# Mutating a minibinder against immunity protein 22

The target is immunity protein 22 of a polymorphic toxin system from Actinomycetes.

Target sequence: MSSDFGFWKRGTGDPAEIFDRLAEGDTSDLASDPGVKRFRDGLLVRWADIEDVLEPSTFDLEDSPDDALTYVLLTLSVRQLDYLPEILSMAKDNGLVGFSGVAGEPI

Starting binder sequence: DVRARPARREGRDFTLVTVRLPGSATADEKRRAAERGAAGVDRAAGRPNKGYHYFPLPADSGDILVMIYVQV

All structures and binding effects described here are predicted by computation rather than measured in a laboratory.

1. Arg5→Tyr/Leu16→Trp/Met67→Trp is predicted to leave the design a weaker binder, so the starting sequence remains the incumbent. In that design, Arg5 forms a salt bridge with the target's Asp4 and hydrogen bonds to the backbone of its Ser2, Ser3 and Gly101. The binder's Leu16 and Met67 rest against target Val102, with Met67 also reaching target Phe5. The mutant cannot be placed reliably on the target. Lost polar bonds or crowding by the tryptophans could be responsible, but their effects cannot be separated.

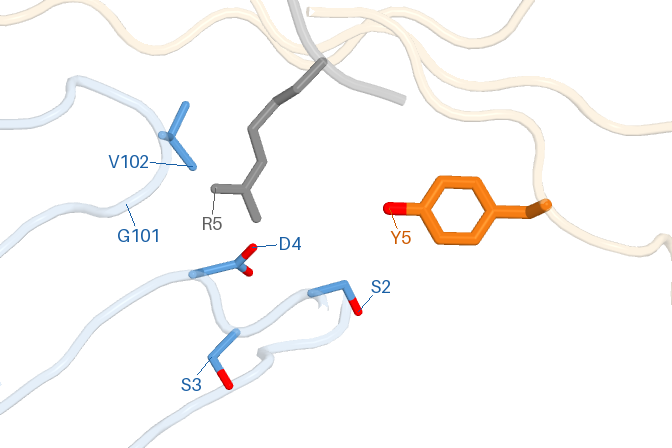
Arg5→Tyr overlaid on the incumbent's pose near target Ser2, Ser3, Asp4, Gly101 and Val102, with the old side chain gray, the new one orange and target residues blue. These views use one predicted model apiece and draw its polar contacts as dashes; some don't hold up in repeat predictions, and the text doesn't count them.

2. For Asp60→Ala, the predicted binding outlook is neutral, and the incumbent stays. Either residue in this binder loop lies against the target's Pro106 and Ile107, and alanine adds a hydrogen bond between its backbone and that of Pro106. Elsewhere, binder Pro58 meets target Leu88, while binder Arg9 loses its bond to target Ser2. The acidic side chain appears dispensable.

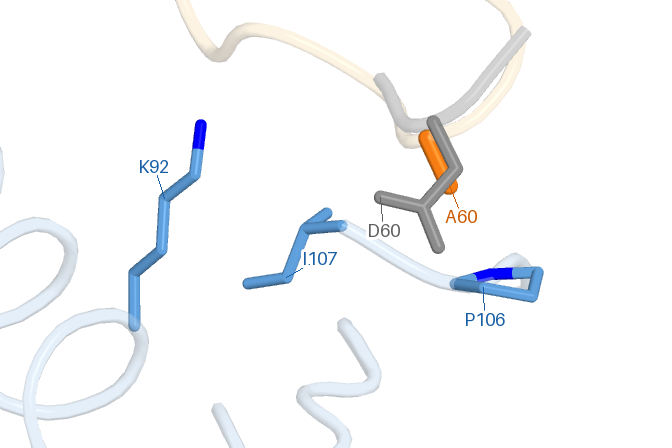
Asp60→Ala with target Lys92, Pro106 and Ile107.

3. Mutant Arg9→Ser is predicted to be affinity-preserving and is not adopted here. From the binder's first strand, arginine forms a salt bridge with target Asp4 and bonds to the target backbone at Ser2 and Leu76. The much shorter serine instead touches target Val78 and hydrogen bonds to its backbone, apparently an even trade.

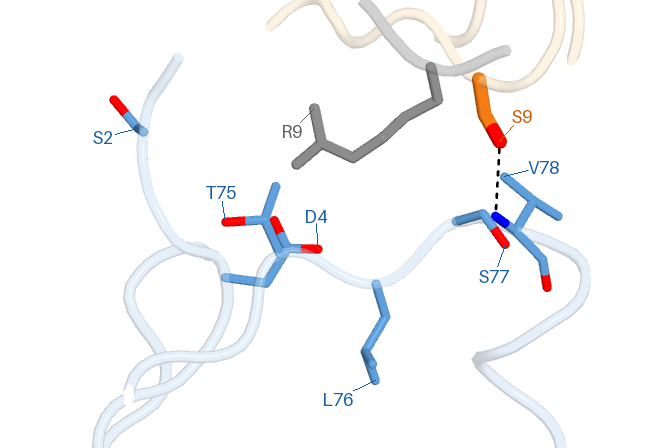
Arg9→Ser with target Ser2, Asp4 and Thr75 through Val78.

4. The His53→Tyr mutant's affinity is estimated to be close to that of the incumbent, which stays. Both rings reach from the third strand to target Val78, so the larger one finds no new partner. Binder Glu10 gains a bond to the Val78 backbone, while binder Arg9 loses its bond to target Ser2 and binder Asp60 slips off target Ile107.

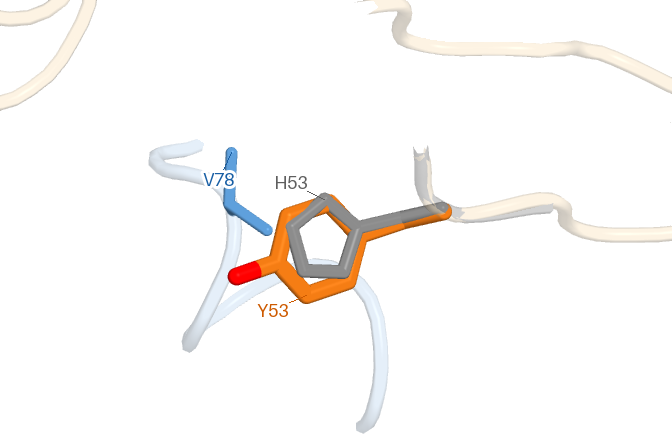
His53→Tyr beside target Val78.

5. With Glu10→Asn, the mutant is expected to bind less strongly than the incumbent and is set aside. The glutamate sits in a binder loop, leaning on target Ser77 and pairing with the positive charge of target Arg79. Asparagine is neutral and cannot form that salt bridge. Losing the charge is a plausible cause, although the mutant's position is too uncertain to show its contacts.

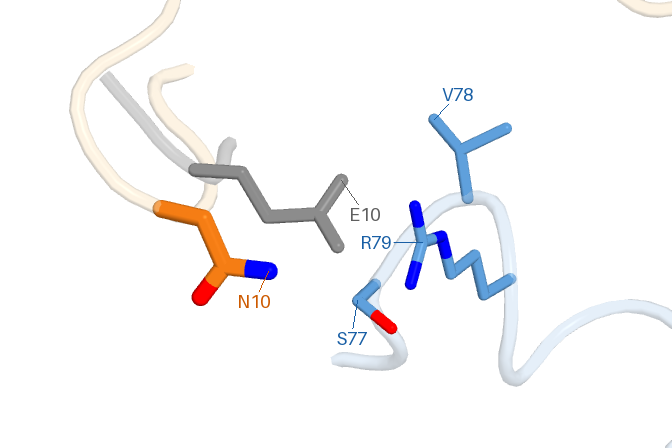
Glu10→Asn with target Ser77, Val78 and Arg79.

6. In mutant Phe55→Leu, predicted binding is preserved, and the incumbent is unchanged. The phenylalanine on the third strand contacts target Leu81, whereas leucine contacts target Leu84. Binder Arg9 also picks up target Thr75. This helical, hydrophobic part of the target seems to accept more than one shape of nonpolar side chain.

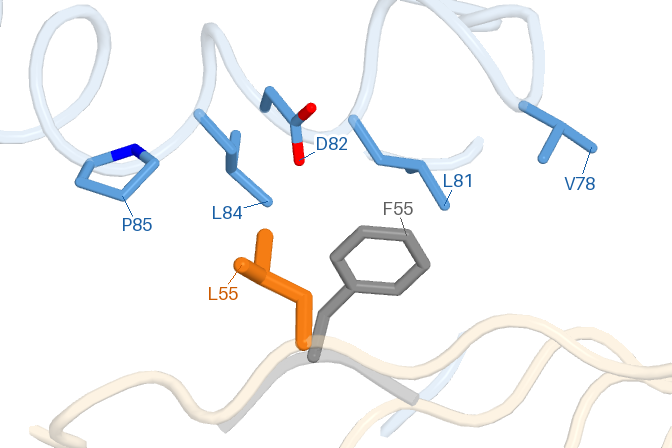
Phe55→Leu with target Val78, Leu81, Asp82, Leu84 and Pro85.

7. Leu65→Arg leaves the design a far weaker binder in the prediction and is rejected. Leucine, on the fourth strand, nestles against the target's Ala103 and Glu105. Arginine might look like a good partner for that glutamate, but no dependable bound arrangement emerges. The position probably needs compact nonpolar packing, which a long, charged side chain would disrupt.

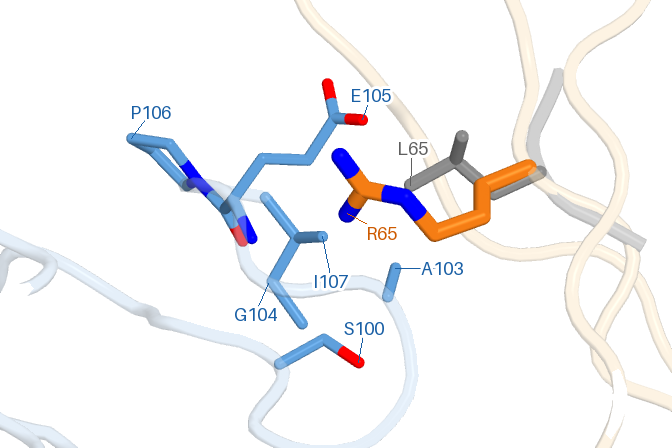
Leu65→Arg overlaid on the incumbent's pose near target Ser100 and Ala103 through Ile107.

8. The computed binding outlook for Glu10→Asp is neutral, so glutamate stays. The shorter aspartate gives up the contact with target Ser77 and the salt bridge to target Arg79, and hydrogen bonds to the target backbone at Val78 instead. Since the similarly sized asparagine fares worse, a negative charge here may matter more than that particular salt bridge.

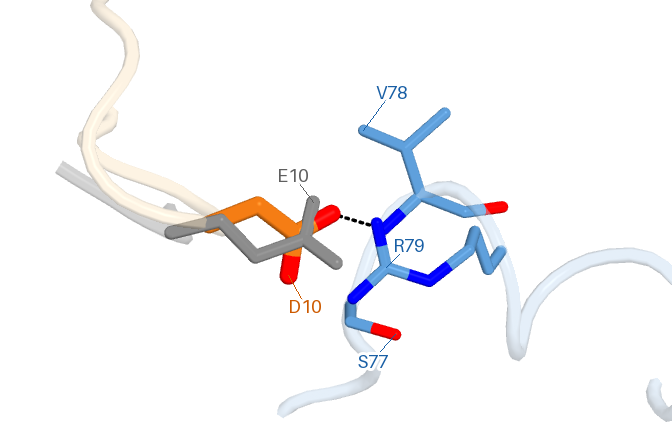
Glu10→Asp with target Ser77, Val78 and Arg79.

9. Mutant Arg5→Asn/Leu16→Met/Phe55→Val is predicted to be affinity-lowering and is dropped. It alters the binder residues that meet target Asp4, Val102 and Leu81, respectively, and its own contacts cannot be assigned with confidence. Asparagine lacks arginine's charge and reach, and valine offers less surface than phenylalanine, but no single mutation can take the blame.

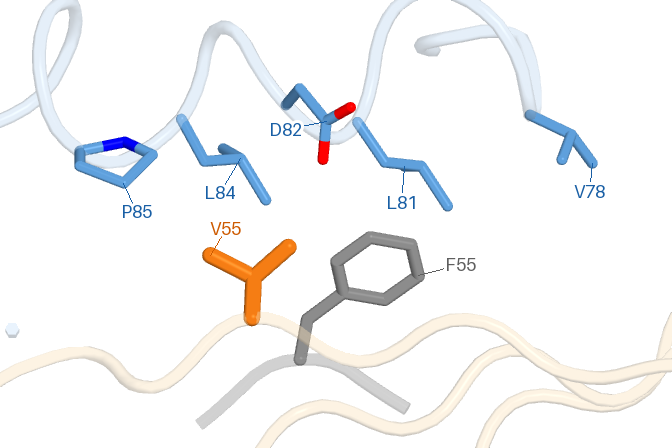
Phe55→Val with target Val78, Leu81, Asp82, Leu84 and Pro85.

10. The affinity of Pro58→Thr is estimated to be near the incumbent's, and proline is retained. This third-strand proline only grazes target Ile107, and threonine makes no consistent contact at all. With so little interaction either way, there seems little to gain or lose.

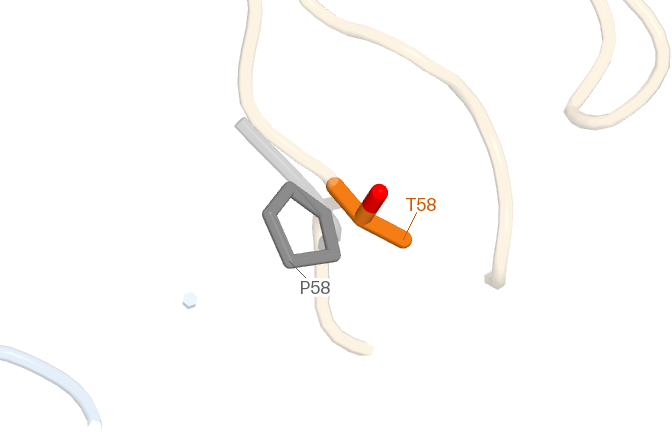
Pro58→Thr, with no target residue near enough to draw.

11. With Ala59→Leu, the mutant is predicted to bind far more strongly than the incumbent and takes its place. Alanine, on the third strand, only brushes the target's Glu105, Pro106 and Ile107. Leucine does the same and lightly reaches target Ala103. Elsewhere, binder Arg9 settles against target Ser77 and Val78 but loses its bond to target Ser2, binder Tyr69 gains contact with Val78, and binder Leu65 leaves target Glu105. The binder may sit a little differently, but these contacts do not readily explain so large a gain.

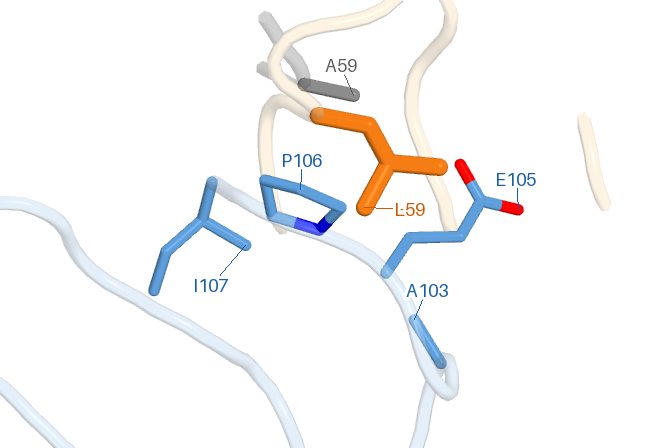
Ala59→Leu with target Ala103, Glu105, Pro106 and Ile107.

12. In mutant Arg9→Ser, now made alongside Leu59, predicted binding is enhanced, giving a new incumbent. Arginine's salt bridge to target Asp4, its bond to the target's Leu76 backbone and its contact with target Ser77 disappear. Serine keeps the contact with target Val78 and hydrogen bonds to its backbone. The same mutation is neutral in the starting design, which suggests that its value depends on how the rest of the binder sits.

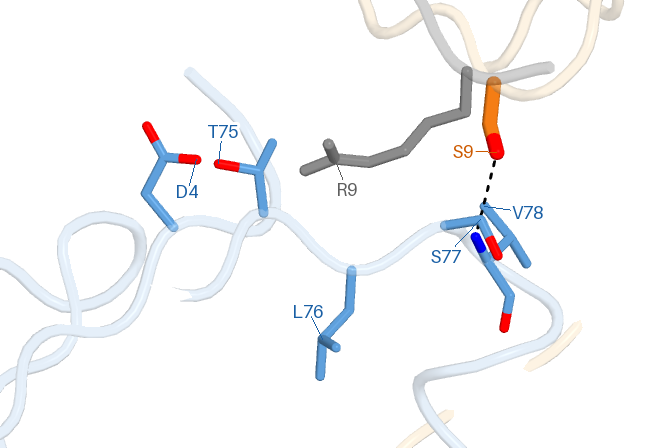
Arg9→Ser with target Asp4 and Thr75 through Val78.

13. Arg5→Met/Asp60→Met/Ser61→Arg is expected to leave the design a much weaker binder and is discarded. In the incumbent, Arg5 bonds to the backbone of target Val102, Asp60 lies on target Pro106 and Ile107 with a backbone bond to Pro106, and Ser61 skims target Glu105. The mutant has no trustworthy modelled placement. Removing the arginine, disturbing the binder loop, or both could account for the drop.

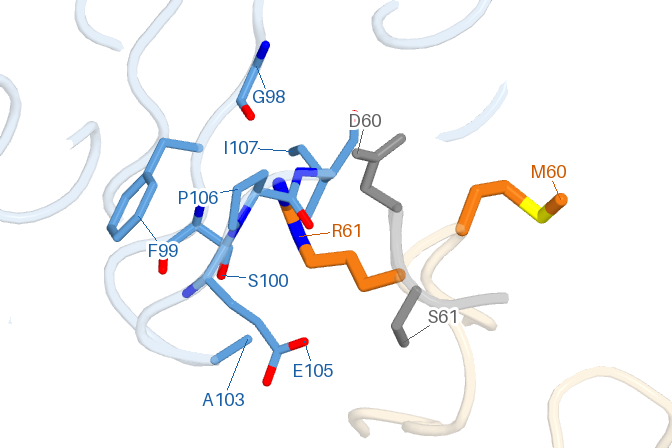
Asp60→Met/Ser61→Arg overlaid on the incumbent's pose near target Gly98 through Ser100, Ala103 and Glu105 through Ile107.

14. For Asp60→Ala on the current incumbent, the predicted outlook is again neutral, and aspartate stays. Both residues touch target Pro106 and Ile107 and make the same backbone hydrogen bond with Pro106. A bond between backbones needs no particular side chain, which may be why alanine serves equally well.

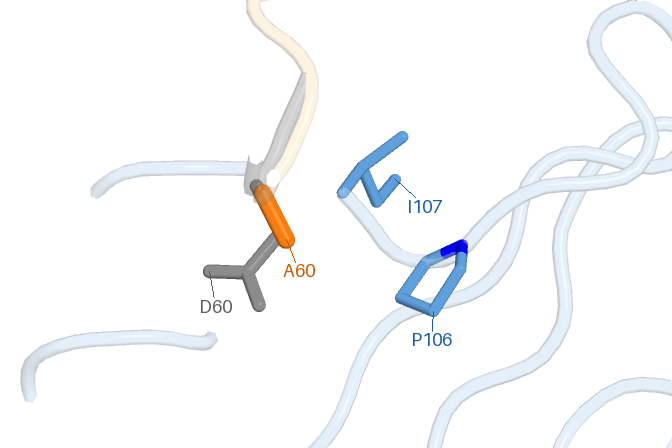
Asp60→Ala with target Pro106 and Ile107.

15. Mutant Phe14→Tyr/Lys30→Ile/His53→Arg is computed to be affinity-enhancing, and all three mutations are carried forward. Tyrosine on the second strand keeps phenylalanine's contact with target Val78, while position 30, in the binder's helix, has no lasting target contact before or after. Arg53 touches Val78 as histidine does and adds a salt bridge to target Asp82. That charge pair is the most visible explanation, but it is not tested alone, so the credit belongs to the set.

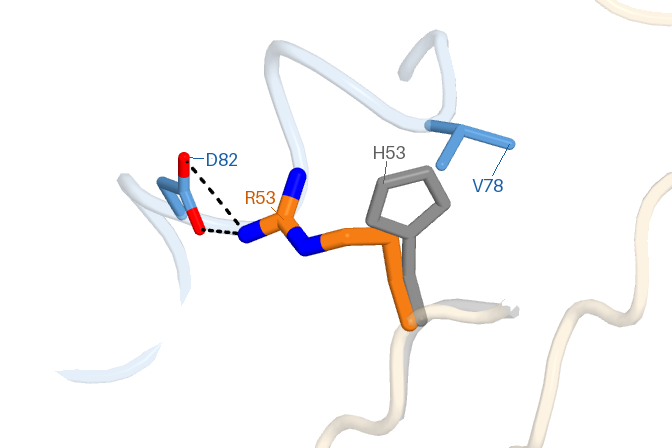
His53→Arg with target Val78 and Asp82.

16. The Arg20→Asn mutant's affinity is estimated to be about level with the incumbent's, so arginine remains. From the second strand, it forms a salt bridge with target Glu105, whereas asparagine makes no stable contact. The bridge appears to contribute little, perhaps because water satisfies both charges nearly as well.

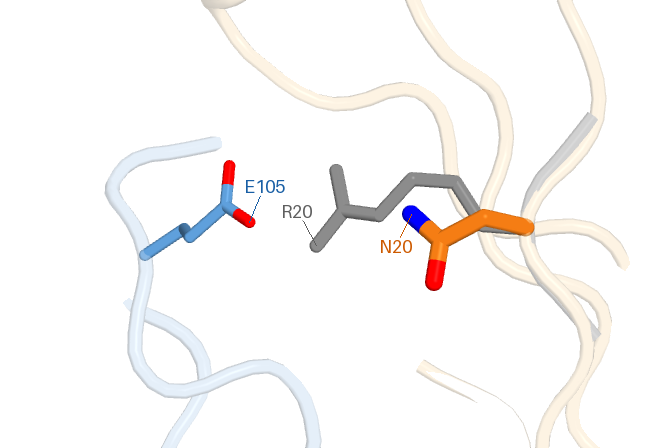
Arg20→Asn with target Glu105.

17. With Phe55→Trp, the mutant is expected to bind about as strongly as the incumbent and is not kept. Phenylalanine here lies against the target's Val78, Leu81 and Asp82. Tryptophan retains the first two contacts and hydrogen bonds to Asp82, but binder Arg53 loses touch with Val78. The gain and the loss may cancel.

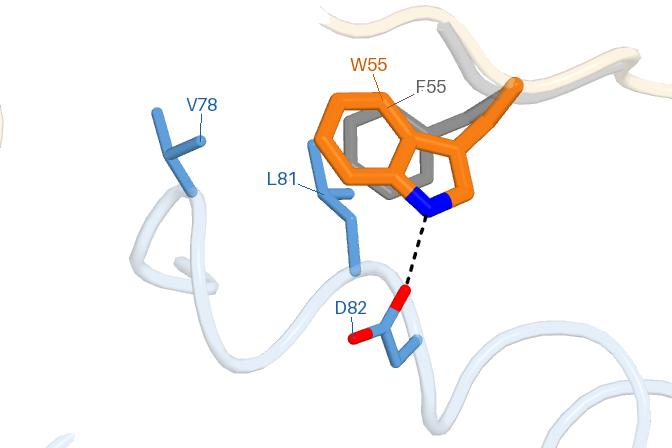
Phe55→Trp with target Val78, Leu81 and Asp82.

The best design overall is mutant 15, which carries Arg9→Ser/Phe14→Tyr/Lys30→Ile/His53→Arg/Ala59→Leu. It is predicted to bind far better than the start, and its interface is modelled with confidence.

Final binder sequence: DVRARPARSEGRDYTLVTVRLPGSATADEIRRAAERGAAGVDRAAGRPNKGYRYFPLPLDSGDILVMIYVQV

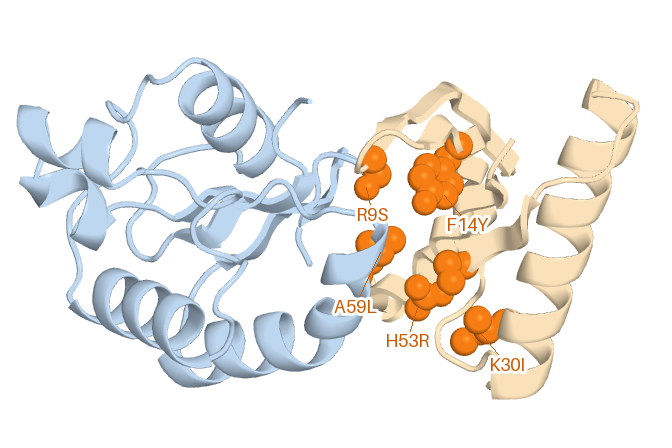
The whole final complex, with the target pale blue, the binder pale orange and side chains that differ from the start shown as orange spheres.

So what does this target want? The predictions favor hydrophobic coverage of two patches, with polar partners alongside. The first centers on target Val78 and Leu81, covered by the binder's aromatic Tyr14, Phe55 and Tyr69, although leucine or tryptophan also serves at 55. Around it, the favored binder has a small hydrogen-bonding serine at 9, an acidic residue at 10 near target Arg79, and an arginine at 53 facing target Asp82, the last supported only together with Tyr14 and Ile30.

The second patch spans target Phe5, Val102, Ala103, Pro106 and Ile107. It is met by the binder's nonpolar Leu57, Leu65 and Met67 and by a backbone bond from position 60, where aspartate and alanine both work. Leucine at binder position 59 brings the largest predicted gain despite its light contact, while the salt bridge from binder Arg20 looks optional.

The predictions argue against arginine at binder position 65 and against replacing the acid at 10 with asparagine. Replacing binder Arg5 also deserves caution: every mutant that does so is predicted to bind more weakly, although each carries other mutations and Arg5 is not among the final design's main contacts.